Q: The target is RNA polymerase subunit sigma-70 from Bacteroidaceae, and the binder is a 63-residue minibinder.

Target sequence: MENMLALSNQSISDAYTQYARSIFLYIYYKVEDEELTHDLVQDTFLRLISYRGKICFHTVKHLLFIIARNLVNDYLRRYYKAQEAASFLYENADSKVCETEPSLYAEELLACEQKAVAQLPAQRRKVYELTRFEENSASDIAVMLNLSQRTVENHLRMGREEVRKYIRQCI

Starting design: TSQKVVNIMIAFADDIQAGEDLRPMIRRFEREIEYAKRSDSPYSPMDLRILKVFLRLARRRVA

Predicted structure:
């Protein structure tokens, strides 16, 4: 028997605040395209809202990750079908059978990101944190840390790659 | 992410679900984005990014 949670506008707002980052990381690791990831995050939450009053679900977190996984799989399926040579690679990706595990790891994804950030070299970690958690631009960070903008951009690129690598190991 | 942006998201989802003409919502997003670009705007950089995504998604659905 499962705990059922009715969706309301307040629970949607709380879920966005609590889970948007986890959904972003989950999608980003799979598609590796920041603008597409932002689109799919918002689509995930738009889809969540459409379930208001229609279904009850074990947790909103679980439903969010199922929606996100389905949207990512739909995108990847259409992308590989449109690229004939790449369709072979998609057929070897076993995402069409297992449907349970990624949605259960939201807290682990966030914890994995925190661990990855903590292991970054000190200056790269500071640059990453100022961008990801405080929303500073690369030019602002360059002034704040007395670095060239190119150096800041390199730290961001490398930091994002290192964090992504760790998140892949967590999944 | 500000509560105002979340409320806008909910309104957008409601219009989608009801099958409403989204062109009024597109105009709302365009106005909010222009307001968000002002130096005295209460919107964060993330809020502006989200509004731009809403605009893109709405335009895609109308096209």
């Amino acid at each position: 028997m499962e705990n059922m949670l009715a969706l309301s506008n307040q629970s949607i707002s709380d879920a966005y605040t609590q889970y948007a980052r986890s959904i972003f990381l989950y999608i980003y690791y799979k598609v590796e395209d920041e603008e597409l990831t932002h689109d799919l995050v918002q689509d995930t939450f738009l889809r969540l809202i459409s379930y208001r009053g229609k279904i009850c679900f074990h947790t909103v977190k679980h439903l969010l990750f199922i929606i996100a996984r389905n949207l990512v799989n739909d995108y990847l399926r259409r992308y590989y079908k449109a690229q004939e040579a790449a369709s072979f690679l998609y057929e070897n990706a076993d995402s069409k059978v297992c449907e349970t595990e990624p949605s259960l790891y939201a807290e682990e994804l966030l914890a994995c990101e925190q661990k990855a950030v903590a292991q970054l070299p000190a200056q790269r970690r500071k640059v990453y944190e100022l961008t990801r958690f405080e929303e500073n631009s690369a030019s602002d960070i360059a002034v704040m840390l007395n670095l060239s903008q190119r150096t800041v951009e390199n730290h961001l690129r490398m930091g994002r790659e290192e964090v992504r690598k760790y998140i892949r190991q967590c999944i | 992410t500000s509560q105002k942006v979340v409320n806008i998201m909910i309104a957008f989802a409601d219009d989608i679900q009801a099958g409403e003409d989204l062109r009024p919502m597109i105009r709302r997003f365009e106005r909010e984005i222009e307001y968000a670009k002002r130096s005295d705007s209460p919107y964060s950089p993330m809020d502006l990014r989200i509004l731009k995504v809403f605009l893109r998604l709405a335009r895609r659905r109308v096209a």

How does this design sit on the target?

A: Every structure and outcome here is a computer prediction, not a measurement. From the binder's helix 1, V6, M9, I10, F12 and A13 cover target residues N9, S13, Y16, F45, L46 and I49, a largely hydrophobic patch, while binder D14 pairs with target R52. Helix 3 meets a more polar surface: binder I50, V53 and F54 gather around target Q42, binder R56 forms salt bridges with target E35 and D39, and binder R60 also pairs with that aspartate. Each mutation is made in the binder and judged against the template, meaning the best design so far.

Q: Is the T1->M variant predicted to bind the target worse?

A: No, about equally, so the template keeps T1. Either side chain rests against target Y16 from the binder's N-terminal loop, though in the variant binder M9 loses touch with target F45. The longer, more hydrophobic methionine seems to add little here.

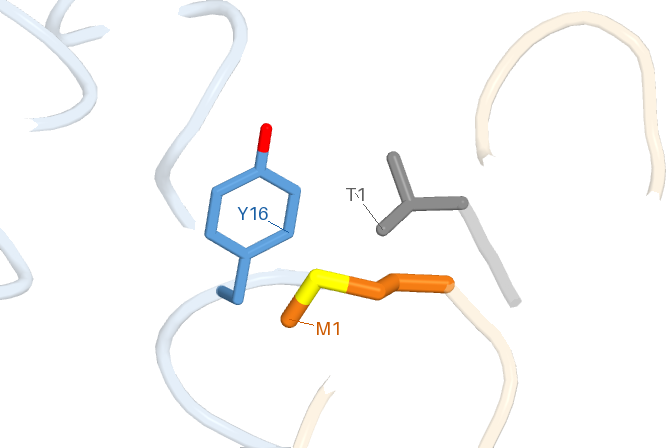
T1->M beside target Y16, with the old side chain in gray, the new one in orange and target residues in blue. Only one of the repeated predictions is pictured each time, with dashes for its possible hydrogen bonds; the text follows the consensus of the predictions, so the two can differ.

Q: Describe the change in predicted affinity resulting from D14->R.

A: Predicted affinity falls. D14, on helix 1, forms a salt bridge with target R52. The variant cannot be placed reliably, but reversing the charge presumably turns that attraction into repulsion between two arginines.

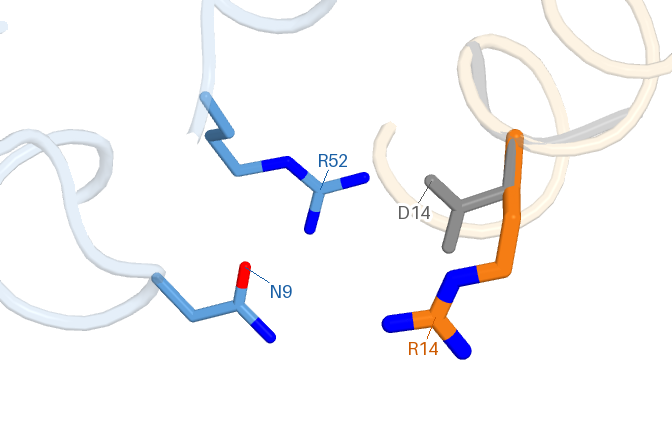
D14->R laid onto the template's pose, with target N9 and R52.

Q: Does V53->M give better predicted affinity than the template has?

A: No, poorer predicted affinity. V53, on helix 3, nestles against target H38, D39 and Q42. The methionine's contacts are uncertain, but it may be too long for a spot where the two proteins come so close.

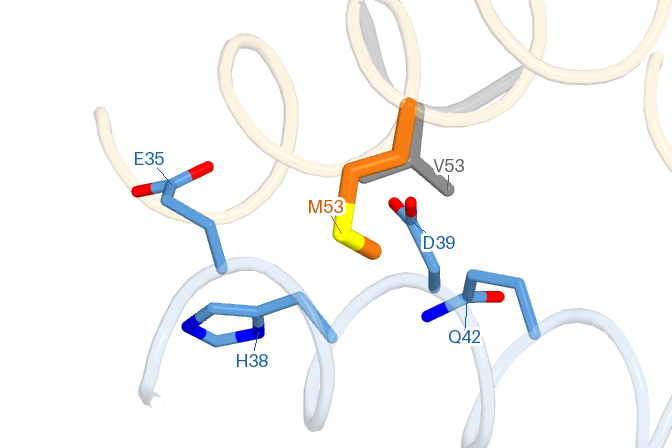
V53->M overlaid on the template's pose, with target E35, H38, D39 and Q42.

Q: Is M9->R expected to weaken binding?

A: Yes, predicted binding is weaker. M9 reaches from helix 1 to target Y16, F45 and I49, and no dependable arrangement emerges with arginine. Burying a charge among these aromatic and aliphatic side chains is probably costly.

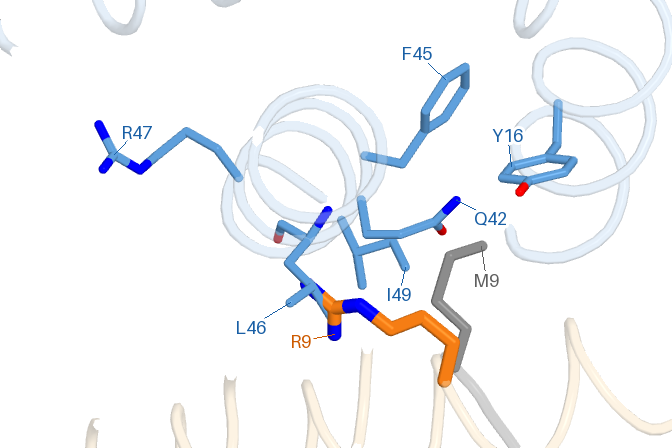
M9->R laid onto the template's pose, with target residues including Y16, F45, L46 and I49.

Q: What happens to predicted affinity with V6->N?

A: It falls. V6, on helix 1, lies against target S13. How the variant sits is unclear, but asparagine's amide may give up hydrogen bonds to water without finding good replacements.

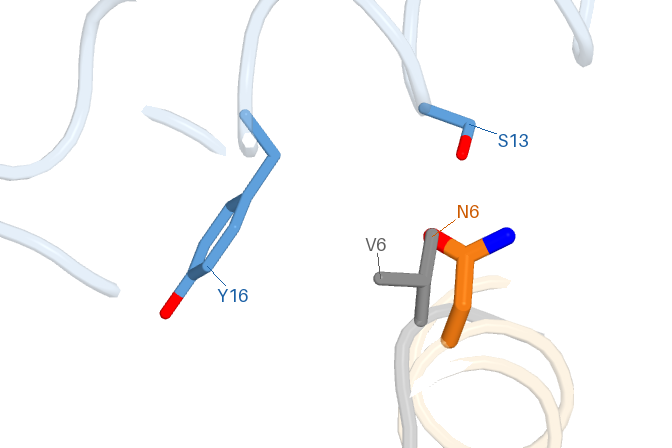
V6->N overlaid on the template's pose, with target S13 and Y16.

Q: Does I10->T improve on the template's computed affinity?

A: No, computed affinity is poorer. I10, a turn further along helix 1, leans on target N9. The variant's placement is uncertain, though the smaller, more polar threonine likely offers too little nonpolar surface.

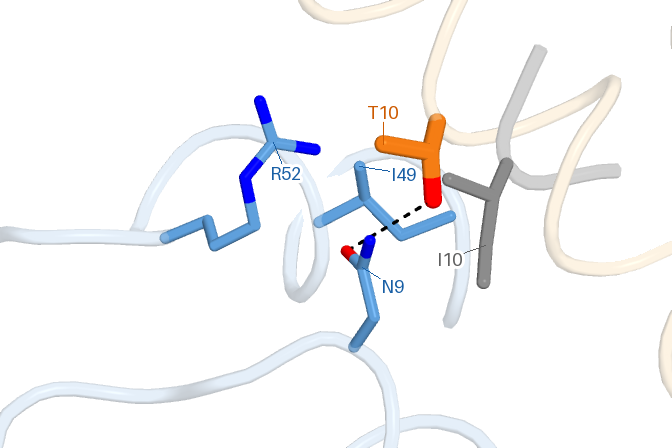
I10->T with target N9, I49 and R52.

Q: Is the Q3->G variant predicted to bind worse?

A: No, about equally, and Q3 stays. Near the start of helix 1, it hydrogen-bonds to target S13, whereas glycine makes no lasting contact. Binder I10 gains contact with target I49, while binder T1 and Q17 let go of target Y16 and S50, respectively. The hydrogen bond appears dispensable.

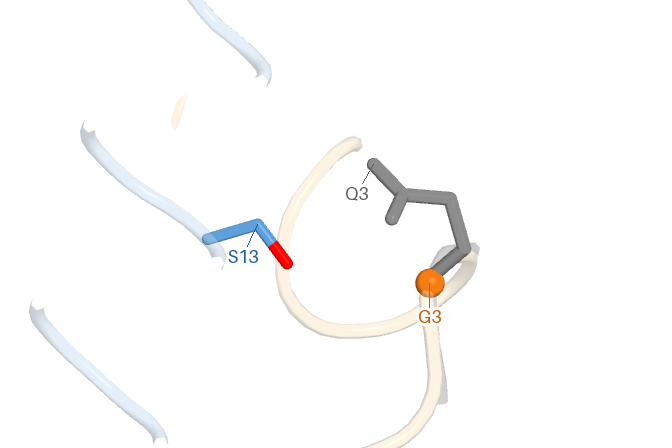
Q3->G with target S13.

Q: Describe the effect of A13->E on predicted affinity.

A: Predicted affinity drops. The methyl group of A13, on helix 1, fits against target I49. With no trustworthy structure for the variant, a reasonable inference is that glutamate brings unwelcome bulk and charge to a snug hydrophobic contact.

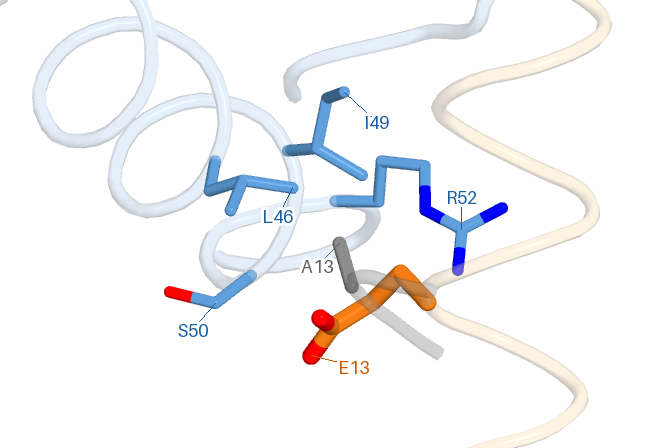
A13->E with target L46, I49, S50 and R52.

Q: Does L57->H give better modelled affinity than the template?

A: No, modelled affinity is poorer. L57, on helix 3, lies against target D43. Histidine might look a suitable partner for an aspartate, but the variant has no well-defined position on the target. Leucine's shape and nonpolar surface may matter more than a possible polar bond.

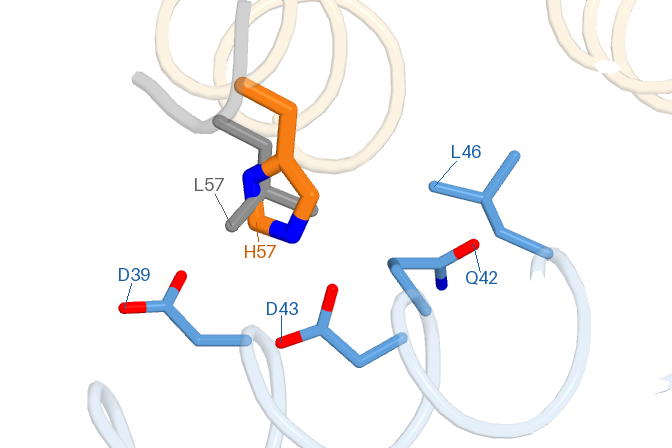
L57->H with target D39, Q42, D43 and L46.

Q: Is the I16->Y variant expected to bind worse?

A: Yes, it is predicted to bind worse. I16, on helix 1, only grazes target L46, and the tyrosine's contacts are unresolved. So light a contact does not explain the loss.

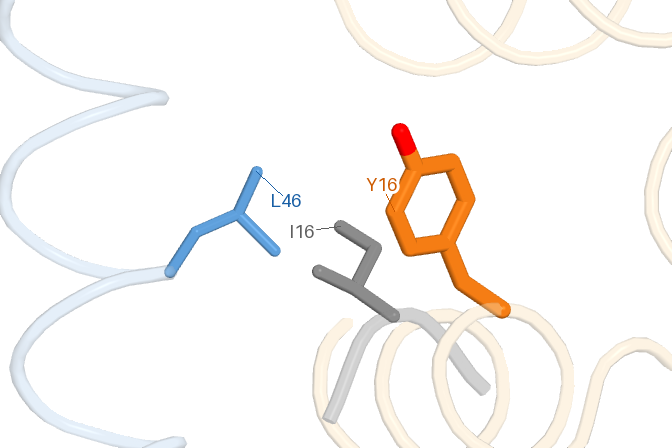
I16->Y with target L46.

Q: How does predicted affinity change with M46->E?

A: It rises, and this variant becomes the template. M46, on helix 3, hardly reaches target E135, whereas E46 rests against it, and binder R49 gains a hydrogen bond to target H38. Two neighbouring glutamates would ordinarily repel, so the direct contact is a poor explanation. The benefit may be indirect, perhaps through the positioning of R49.

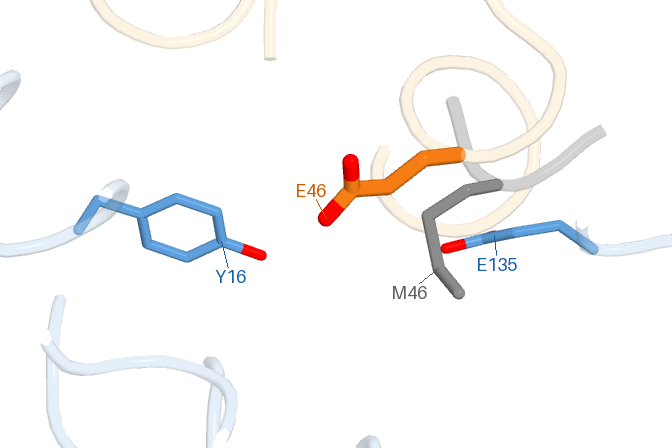
M46->E with target Y16 and E135.

Q: Does V6->F give better predicted affinity than this new template has?

A: Yes, better predicted affinity, so F6 joins E46 in the template. Valine touches only target S13, while phenylalanine spreads across target N9, I12 and S13. The ring's broad surface probably outweighs the contacts lost elsewhere: binder Q3 with target S13, binder M9 with target F45, and binder I50 with target Y16.

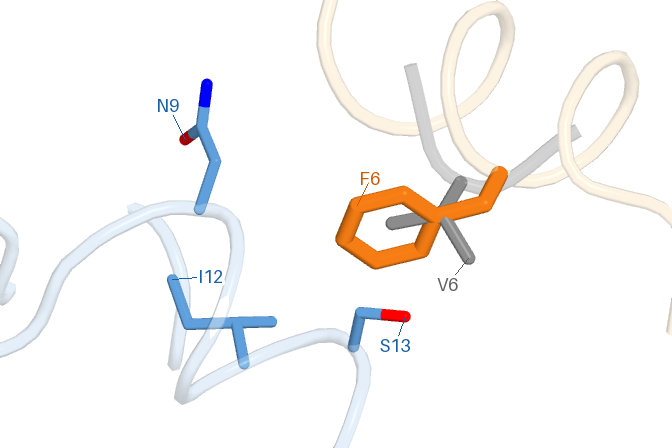
V6->F with target N9, I12 and S13.

Q: Is the A13->R variant predicted to bind worse?

A: Yes, far worse. Alanine's close fit against target I49 gives way to a complex that cannot be modelled with confidence. Since glutamate also does harm here, the likely problem is a long, charged side chain of either sign.

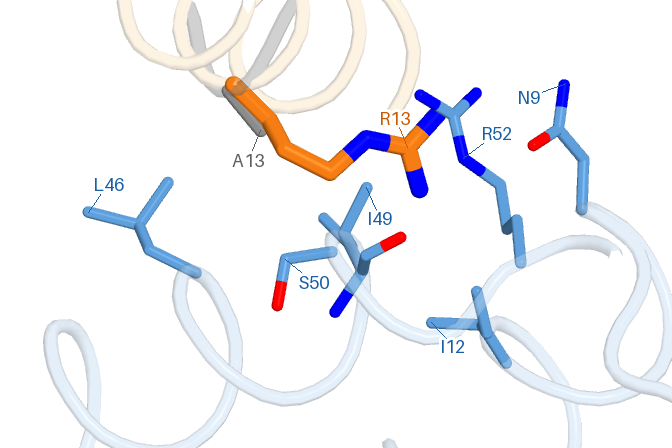
A13->R laid onto the template's pose, with target residues including L46, I49, S50 and R52.

Q: Describe the change in predicted affinity with F6->M.

A: Predicted affinity falls sharply. The ring covering target N9, I12 and S13 is gone, and the variant finds no convincing position. Methionine is hydrophobic too, which suggests that phenylalanine's flat, rigid shape matters.

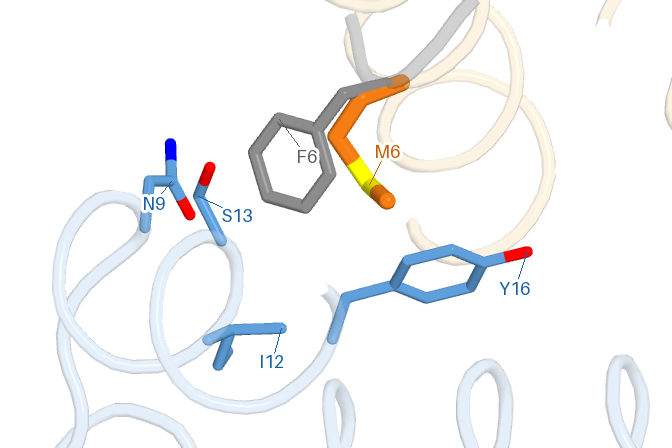
F6->M overlaid on the template's pose, with target N9, I12, S13 and Y16.

Q: Does F6->S improve the computed affinity?

A: No, computed affinity is far poorer, and F6 stays. Serine hydrogen-bonds to the backbone of target S13, and the binder shifts. Its M9 trades target I49 for I12, its I10 meets target R52, and its E46 meets target T17, while its T1 and R49 leave target Y16 and H38, respectively. A hydrogen bond apparently cannot replace the ring's packing, in keeping with the poor showing of asparagine here.

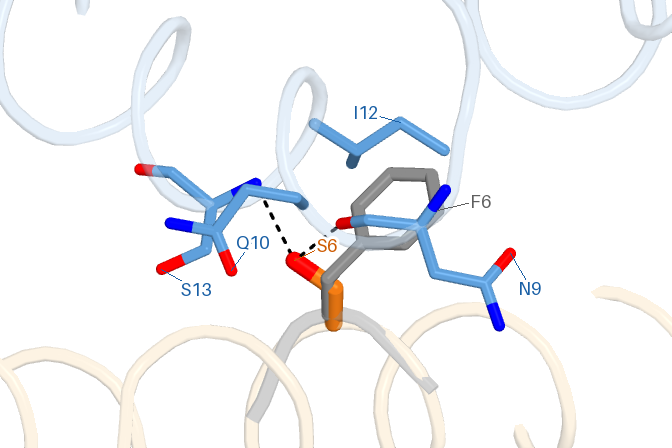
F6->S with the old binder laid onto the new pose, showing target N9, Q10, I12 and S13.

Q: Is the V53->S variant expected to bind worse?

A: No, it is predicted to bind better, and S53 enters the template. Serine gives up valine's contact with target H38 but stays against target D39 and Q42, adding a hydrogen bond to D39. Binder M9 regains target F45, and binder L57 reaches target Q42. Given the loss with methionine, this polar spot seems to suit a small hydrogen-bond donor.

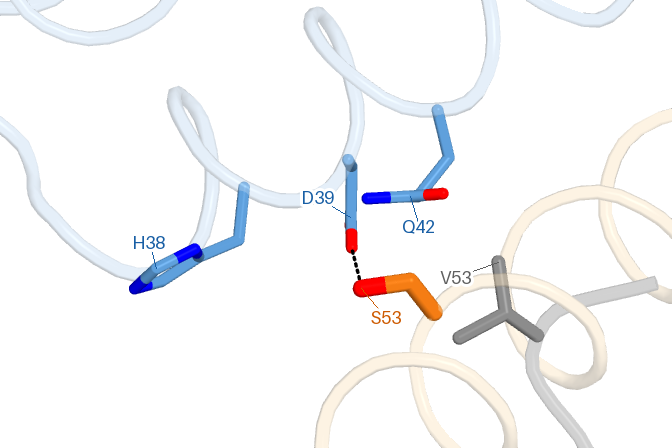
V53->S with target H38, D39 and Q42.

Q: Which design is best overall?

A: The one carrying M46->E, V6->F and V53->S. It is predicted to bind far better than the starting design, and its interface is modelled with confidence.

Final design: TSQKVFNIMIAFADDIQAGEDLRPMIRRFEREIEYAKRSDSPYSPEDLRILKSFLRLARRRVA

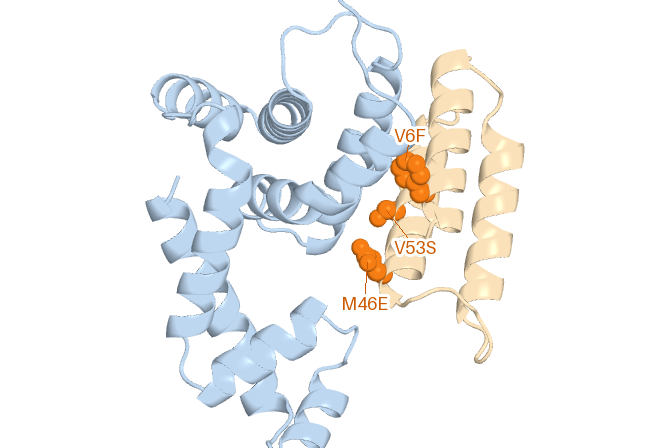
The whole final complex, with the target in pale blue, the binder in pale orange and the mutated side chains F6, E46 and S53 as orange spheres.

Q: What does this target want from a binder?

A: On binder helix 1, the predictions favor a nonpolar face with well-matched shapes: an aromatic ring at position 6 over target N9, I12 and S13, methionine at 9 against target Y16, F45 and I49, isoleucine at 10, and a small alanine at 13. An acidic residue at 14 complements target R52.

On helix 3, they favor serine at 53 to bond with target D39, leucine at 57, and glutamate at 46, although the reason for that glutamate is unclear. Binder R49, R56 and R60 form salt bridges with acidic target residues in the final model, but no variant tests them.

Binder positions 1 and 3 tolerate the mutations tried. The predictions argue against charged side chains at 9 and 13, a positive charge at 14, small polar residues at 6 and 10, methionine at 6 or 53, tyrosine at 16 and histidine at 57.